Client: The target is profilin from Aspergillus: MNANGAVDHLVTQGFTRAAVYSVTAADFAAQGGDWQAGPSDIRLLIDGFSDPDNVVDRDFTINGSQYTLEVRDETLLYCPSDADTILFAHKNGESIVLGEFIVGALSLKEAELNIKEVAYVMATKRP

The starting minibinder is: SPPPPSSYEYWNSPEGQARREAIARRNREAVINLSDEELDAYLEENYGGYGSARALRRFFRRLRQ

Backbone model:
Amino acid sequence: MNANGAVDHLVTQGFTRAAVYSVTAADFAAQGGDWQAGPSDIRLLIDGFSDPDNVVDRDFTINGSQYTLEVRDETLLYCPSDADTILFAHKNGESIVLGEFIVGALSLKEAELNIKEVAYVMATKRP
Amino acid sequence: SPPPPSSYEYWNSPEGQARREAIARRNREAVINLSDEELDAYLEENYGGYGSARALRRFFRRLRQ
Repeated sequence: MNANGAVDHLVTQGFTRAAVYSVTAADFAAQGGDWQAGPSDIRLLIDGFSDPDNVVDRDFTINGSQYTLEVRDETLLYCPSDADTILFAHKNGESIVLGEFIVGALSLKEAELNIKEVAYVMATKRP
Repeated sequence: SPPPPSSYEYWNSPEGQARREAIARRNREAVINLSDEELDAYLEENYGGYGSARALRRFFRRLRQ
């Protein structure tokens, strides 16, 4: 599965938008749902994995919504918006998989499993 | 066959907007009459695994107004 396939899969699972970014270049490799994010906002999100204390009270803008980092796993960021959406970001090696979904459209566990699944399949290059 | 529509096209369509409104209504109905203690239990049951994230609690408290 490539980055476009990962994005398409997440959208079919109920994410409103999805994207794949390179950790090292902070460029995106694929997007779904007319993804809009600036490099500084993506860098702030990336910093959330290694230095979350510098990110916790900082707002960043993705797809026209303001997000903050609220909860962190070692490889997963949970970022609610100021509206009705949640952004998950999952880091797997050199890739970050992002998924945006409406609160209530997916459980948090479903969203996590879907994002981790596509990241795993991309990393293994399995059909 | 053609690829599925972009998520932007779907969520901005009448069908997608109706689905978003239905989700918003269900969220409000689930919490509109809950106390703070009952809301915490609801969040743990339906959104557990990430704890009681402050933003989810804030979001659902706003729906009760």

Consultant: All structures and binding changes here are computed by a model rather than measured.

Client: How would you describe the impact of the binder mutations N27->L + R54->M + L56->A on binding?

Consultant: Strongly negative, by prediction. Binder N27 hydrogen-bonds to the backbone of target V103, R54 forms a salt bridge with target E70, and L56 rests against target I86. The mutations remove two polar groups and shrink a hydrophobic side chain, plausibly undoing all three interactions, though this candidate cannot be placed reliably. The starting design remains the current lead.

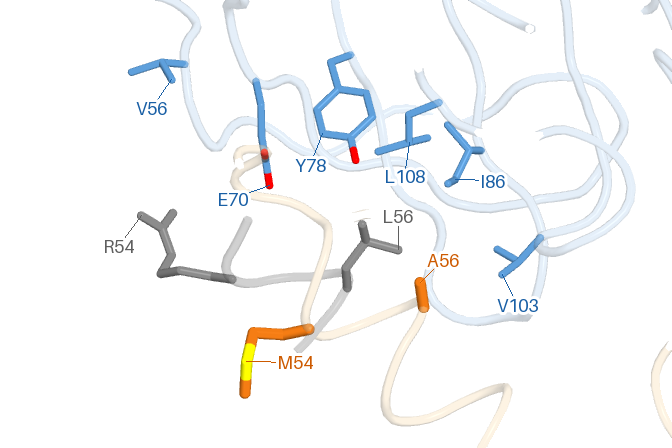
L56->A + R54->M near target E70, Y78 and I86, with old side chains gray, new ones orange and target residues blue. Only one of the repeated predictions is pictured each time, with dashes for its possible hydrogen bonds; the text follows the consensus of the predictions, so the two can differ.

Client: Would swapping the current lead for I23->S + R58->Q improve our hit?

Consultant: No, a predicted setback. I23, in binder helix 2, lies against target loop residues G104 and A105, which a small, polar serine probably covers poorly. Binder R58, in helix 4, has no consistent partner at this stage. The candidate's position is uncertain, so its new contacts are unknown.

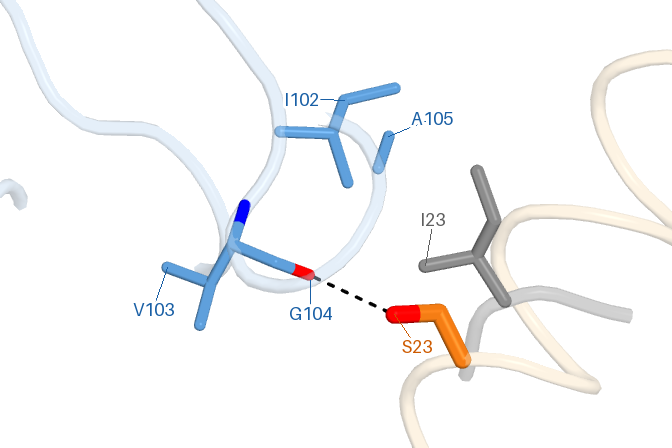
I23->S beside target V103, G104 and A105.

Client: Could you estimate whether R25->Q + A53->S strengthens, weakens or preserves binding?

Consultant: Strengthens, by this estimate, making it the current lead. In a binder loop, A53 has no lasting contact, whereas serine adds a hydroxyl, hydrogen-bonds to target E70 and sits against target Y78. That is a plausible source of the gain, although the mutations arrive together. Binder position 25 has no stable contact either way.

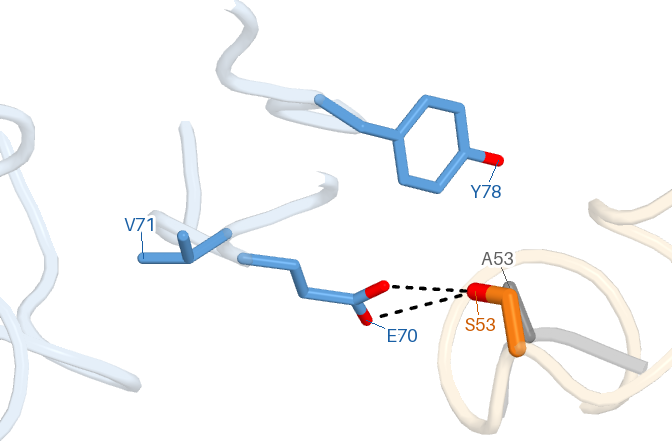
A53->S with target E70, V71 and Y78.

Client: What's the verdict on V31->I + G49->E?

Consultant: Favourable: predicted binding improves, and both mutations carry forward. The contacts explain this poorly. Binder position 31 engages nothing consistently, and loop position 49 trades a backbone hydrogen bond to target R72 for a negative charge near the similarly charged target E112. A new hydrogen bond between binder S53 and target Y78 may compensate.

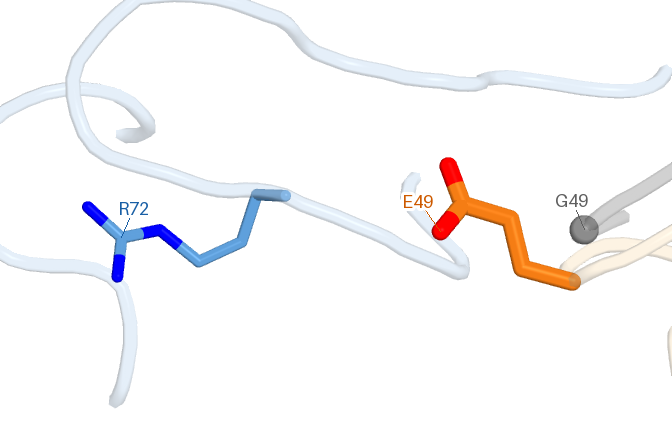
G49->E with target R72.

Client: Is E21->A + N27->I + F59->M a stronger or weaker binder than the current lead?

Consultant: Stronger, as modelled, so it takes over. Binder position 27 exchanges its hydrogen bond for hydrophobic contact with target V103. In helix 4, flexible M59 keeps phenylalanine's contacts with target A83, D84 and V103 and also reaches P80 and S81. Binder position 21 stays unengaged. Elsewhere, binder E49 moves clear of target E112 and forms a salt bridge with target R72, while binder R54 pairs with target D57. Both fit and charge pairing may contribute.

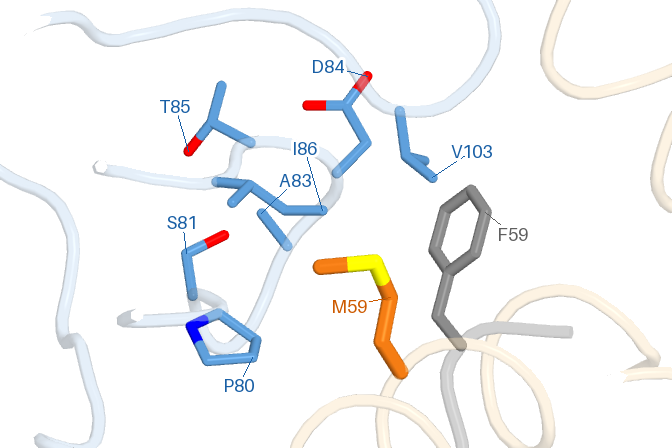
F59->M among target P80, S81, A83, D84 and V103.

Client: How does I23->R + A24->M affect binding?

Consultant: Very negatively, the model suggests. Binder R23 still touches target G104 and A105 and adds a hydrogen bond to the G104 backbone, while M24 newly reaches target D84. However, binder I27 loses target V103, and binder M59 loses target P80. The longer side chains may push existing contacts apart.

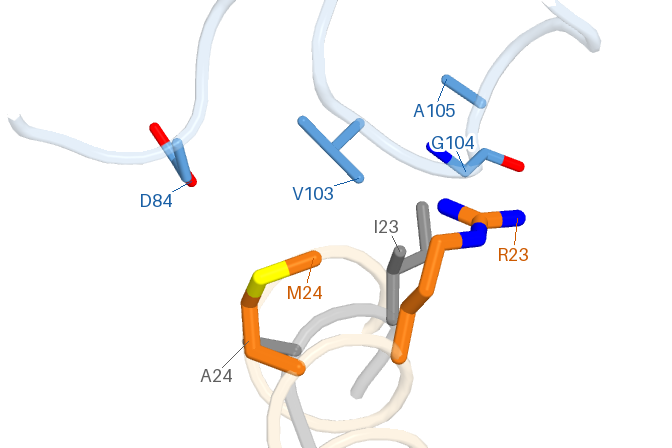
I23->R + A24->M with target D84, V103, G104 and A105.

Client: Would moving to I27->R + Y50->F improve our hit?

Consultant: No, a large setback is predicted. Binder R27 stays against target V103, hydrogen-bonds to its backbone and pairs with target D84. In the binder loop, F50 remains among target R72, F88 and L108, but lacks the hydroxyl for tyrosine's hydrogen bond to target E112 and loses touch with target Y78. Those losses, or the cost of burying arginine beside a valine, may outweigh the new bonds.

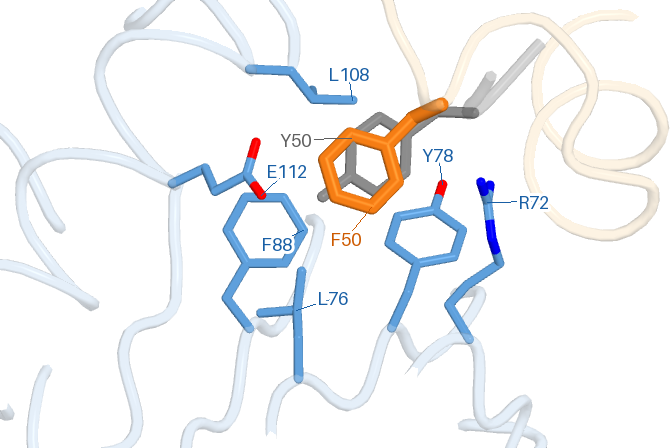
Y50->F among target R72, L76, Y78, F88, L108 and E112.

Client: What's your best estimate of how I27->L + S53->H changes binding?

Consultant: It weakens it greatly, by this estimate. Binder L27 only grazes target V103, suggesting that shape matters there as well as hydrophobicity. Binder H53 hydrogen-bonds to target Y78 but gives up serine's bond to target E70, and the backbone of binder A55 loses E70 too. The ring may be too bulky for this spot.

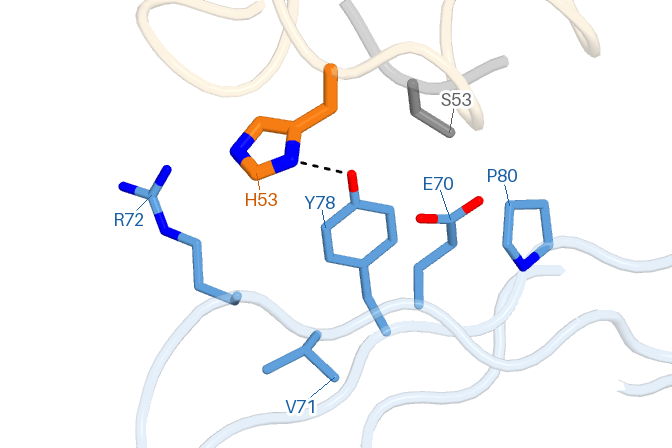
S53->H near target E70, R72 and Y78.

Client: What's the verdict on A55->L + R62->V?

Consultant: Unfavourable, with weaker predicted binding. Both sit in binder helix 4. L55 keeps alanine's contacts with target T68 and P80 but loses the backbone hydrogen bond to target E70. Binder R62 lies against target D82 and hydrogen-bonds to its backbone, while the short, nonpolar valine does neither. Either loss could matter.

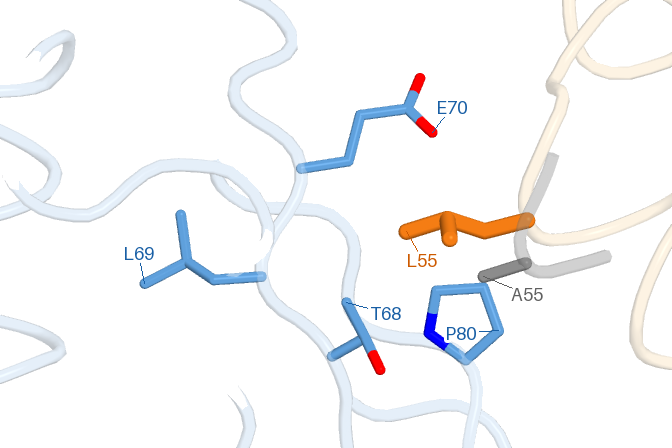
A55->L beside target T68, E70 and P80.

Client: Is I27->Y + R54->K + M59->R stronger or weaker than the current lead?

Consultant: Much weaker, as computed. Binder Y27 touches target V103 and G104, but K54 lacks arginine's salt bridge to target D57 and merely brushes E70. Binder R59 hydrogen-bonds to the backbone of target A83, yet abandons methionine's contacts with target P80, S81 and V103. A charge probably suits that partly nonpolar patch poorly.

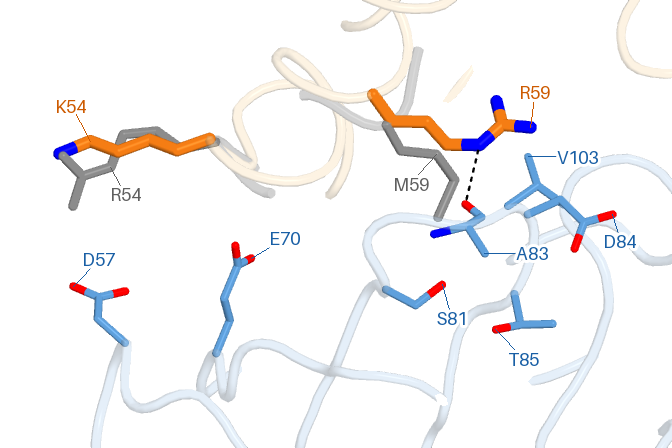
M59->R + R54->K with target D57, E70, A83, D84 and V103.

Client: How would you describe the impact of R20->W + R58->K?

Consultant: Negative, according to the prediction. R20, in binder helix 2, forms a salt bridge with target D84 and lies along I102. Tryptophan adds contact with target T16 and T85 and hydrogen-bonds to D84, but cannot pair charges. Binder K58 also drops the hydrogen bond that R58 now makes to target T68. Broader contact apparently fails to repay these polar losses.

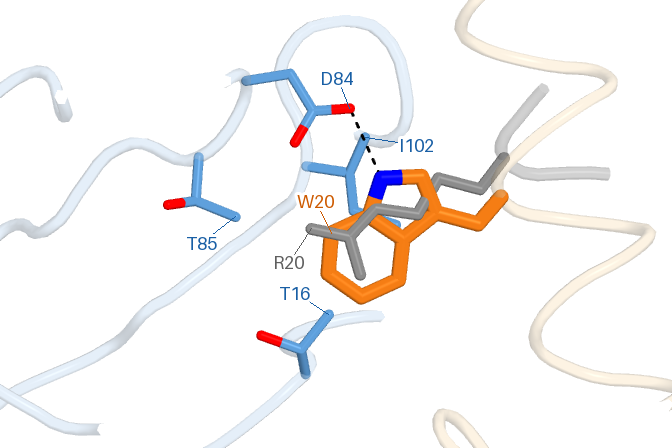
R20->W with target T16, D84, T85 and I102.

Client: Would swapping the current lead for S6->Y + Y8->V + F60->Y improve our hit?

Consultant: Yes, a predicted improvement, and it becomes the current lead. In the binder's opening loop, S6 touches target G14, while Y6 spreads across T12, Q13 and G14 and forms a backbone-to-backbone hydrogen bond with T12. In helix 1, binder position 8 keeps target G33 and trades R17 and D34 for V11. Binder Y60 meets target V103 as phenylalanine does. Better seating of the binder's N-terminal end is a reasonable inference.

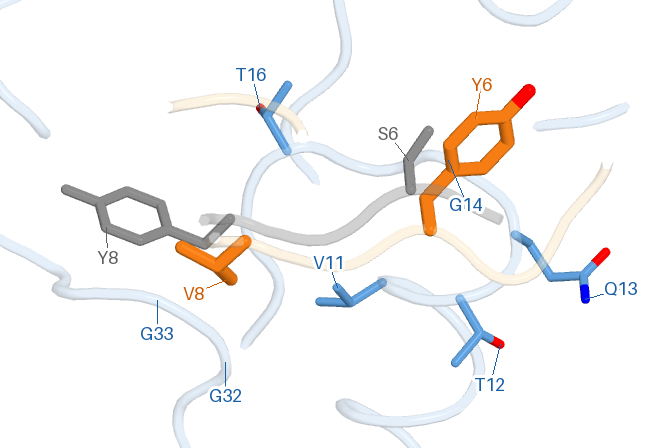
Y8->V + S6->Y with target V11, T12, Q13, G14 and G33.

Client: Do you expect Y6->T + R20->L to strengthen, weaken or preserve binding?

Consultant: I expect it to weaken sharply. Binder T6 leaves the target's T12 to G14 stretch and only skims target D8. Binder L20 contacts target T16 and I102 but has no charge to offer D84, and binder W11 slips off I102. Two anchors seem to loosen together.

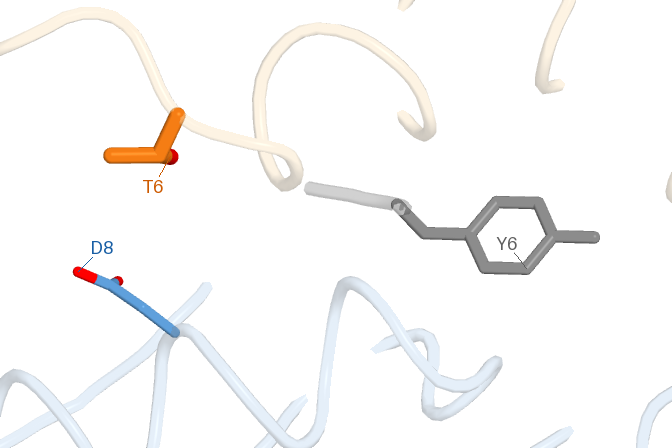
Y6->T near target D8, with the old binder laid onto the new pose.

Client: What's the verdict on S7->N + I23->L + R26->A?

Consultant: Very unfavourable, with far weaker modelled binding. The local changes look too small to explain it: binder position 7 still grazes target V11, L23 keeps target G104 and A105, and A26 sheds only a faint touch on G104. However, binder Y6 loses target T12 and Q13, backbone bond included, so the binder may sit differently overall.

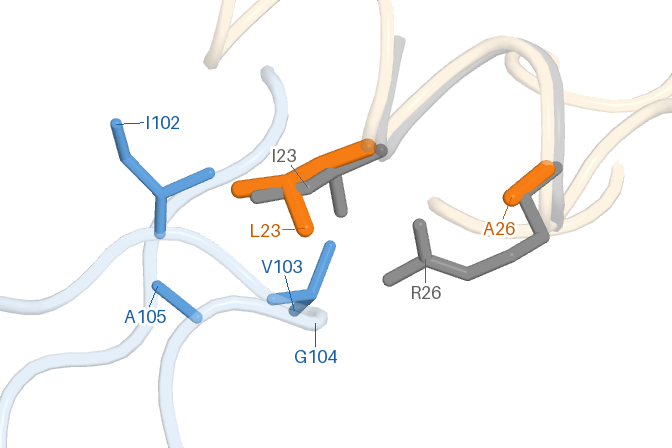
I23->L + R26->A beside target V103, G104 and A105.

Client: Is I23->V + A55->V + Y60->L a stronger or weaker binder than the current lead?

Consultant: Far weaker, by prediction. Binder V23 retains target G104 and A105, and V55 retains target T68, P80 and the backbone bond to E70. In helix 4, though, L60 hardly reaches target V103, which both aromatic residues contact, and binder V8 loses target V11. The missing ring may matter, but the contacts only partly explain so large a drop.

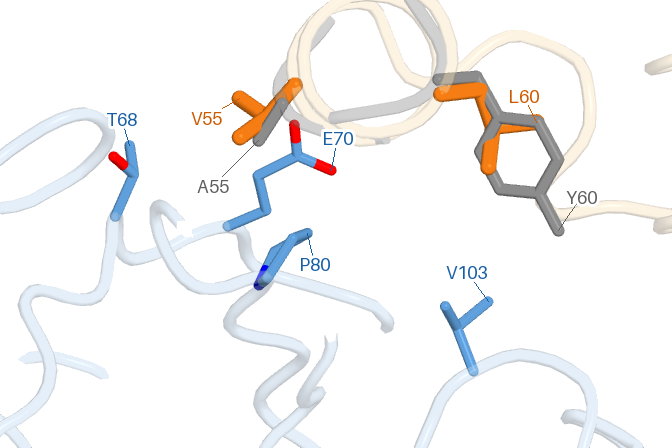
A55->V + Y60->L with target T68, E70, P80 and V103.

Client: What impact does Y6->G + W11->F + A24->M have on binding?

Consultant: A strongly negative one, as modelled. Binder G6 gives up tyrosine's hold on target T12 to G14 and probably makes the loop floppier, while binder V8 loses target V11 and G33. In helix 1, F11 keeps tryptophan's partners, target T16 and I102. Binder M24 gains target D84 and V103, evidently without rescuing the candidate.

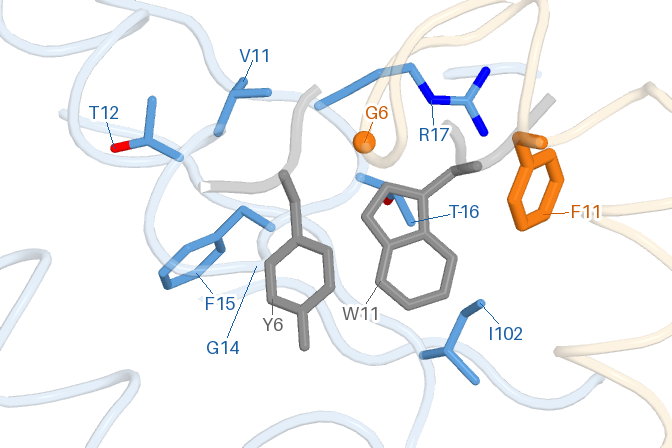
W11->F + Y6->G with target V11, T12, G14, T16 and I102.

Client: Would adopting R20->K + L56->E improve our hit?

Consultant: No, a major predicted setback. No dependable bound arrangement emerges, so any explanation is tentative. Binder L56 lightly touches target Y78, P80 and I86, largely nonpolar surroundings where glutamate would be costly to bury. Binder K20 keeps its positive charge but may not match arginine's geometry against target D84 and I102.

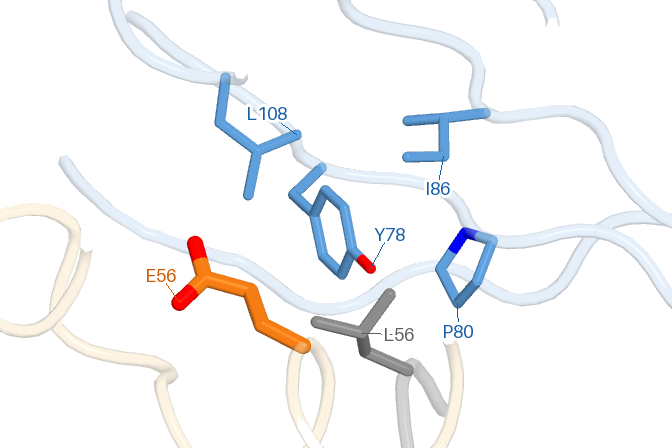
L56->E among target Y78, P80, I86 and L108.

Client: Could you estimate what Y47->R + R58->L + M59->E does to binding?

Consultant: It weakens it greatly, by this estimate. Y47, in binder helix 3, rests on target L108, R58 hydrogen-bonds to target T68, and M59 fits against target P80, S81, D84 and V103. The candidate's placement is unreliable, but it plausibly loses that bond, puts a charge beside L108 and brings glutamate near the acidic D84.

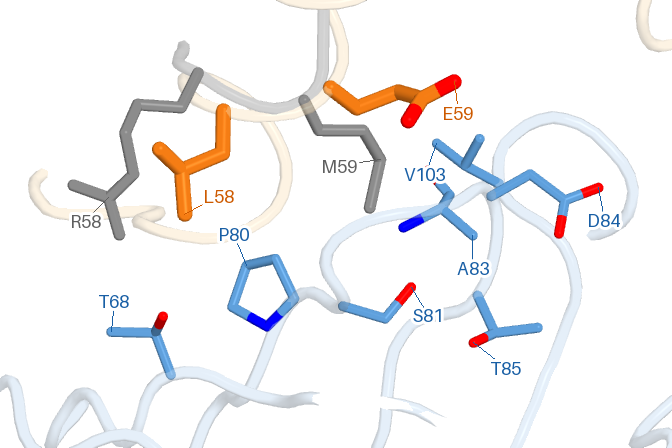
M59->E + R58->L laid onto the earlier design's pose, with target T68, P80, D84 and V103.

Client: Which design comes out best overall?

Consultant: The current lead, carrying S6->Y + Y8->V + E21->A + R25->Q + N27->I + V31->I + G49->E + A53->S + F59->M + F60->Y. It is predicted to bind far better than the starting design, and its interface is modelled with confidence.

Its sequence is: SPPPPYSVEYWNSPEGQARRAAIAQRIREAIINLSDEELDAYLEENYGEYGSSRALRRMYRRLRQ

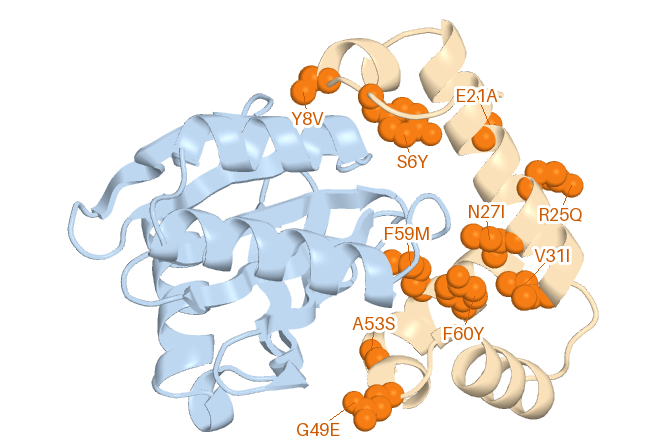
The whole final complex, with the target pale blue, the binder pale orange and side chains that differ from the start as orange spheres.

Client: What does this target want from a binder?

Consultant: Every candidate combines mutations, so preferences at single positions are inferences. The predictions favor closely fitted hydrophobic side chains around the target's I102 to A105 stretch: isoleucine at binder positions 23 and 27, methionine at 59 and an aromatic ring at 60. They also favor binder Y6 along target T12 to G14, with binder V8 on target V11, W11 on target T16 and I102, and Y47 on target L108.

Around these, they favor matched polar partners. Binder R20 and R54 pair with target D84 and D57, and binder E49 with target R72. Binder Y50 offers a hydroxyl to target E112, small residues at binder 53 and 55 allow hydrogen bonds to target E70, and binder R58 and R62 reach target T68 and D82.

The predictions disfavor candidates that put charges at binder positions 23, 27, 47, 56 or 59, shrink Y6, enlarge A24, S53 or A55, or replace the interface arginines. Even conservative changes, such as isoleucine to leucine or arginine to lysine, appear in candidates predicted to bind more weakly, and added contacts seem to help little when established ones are lost.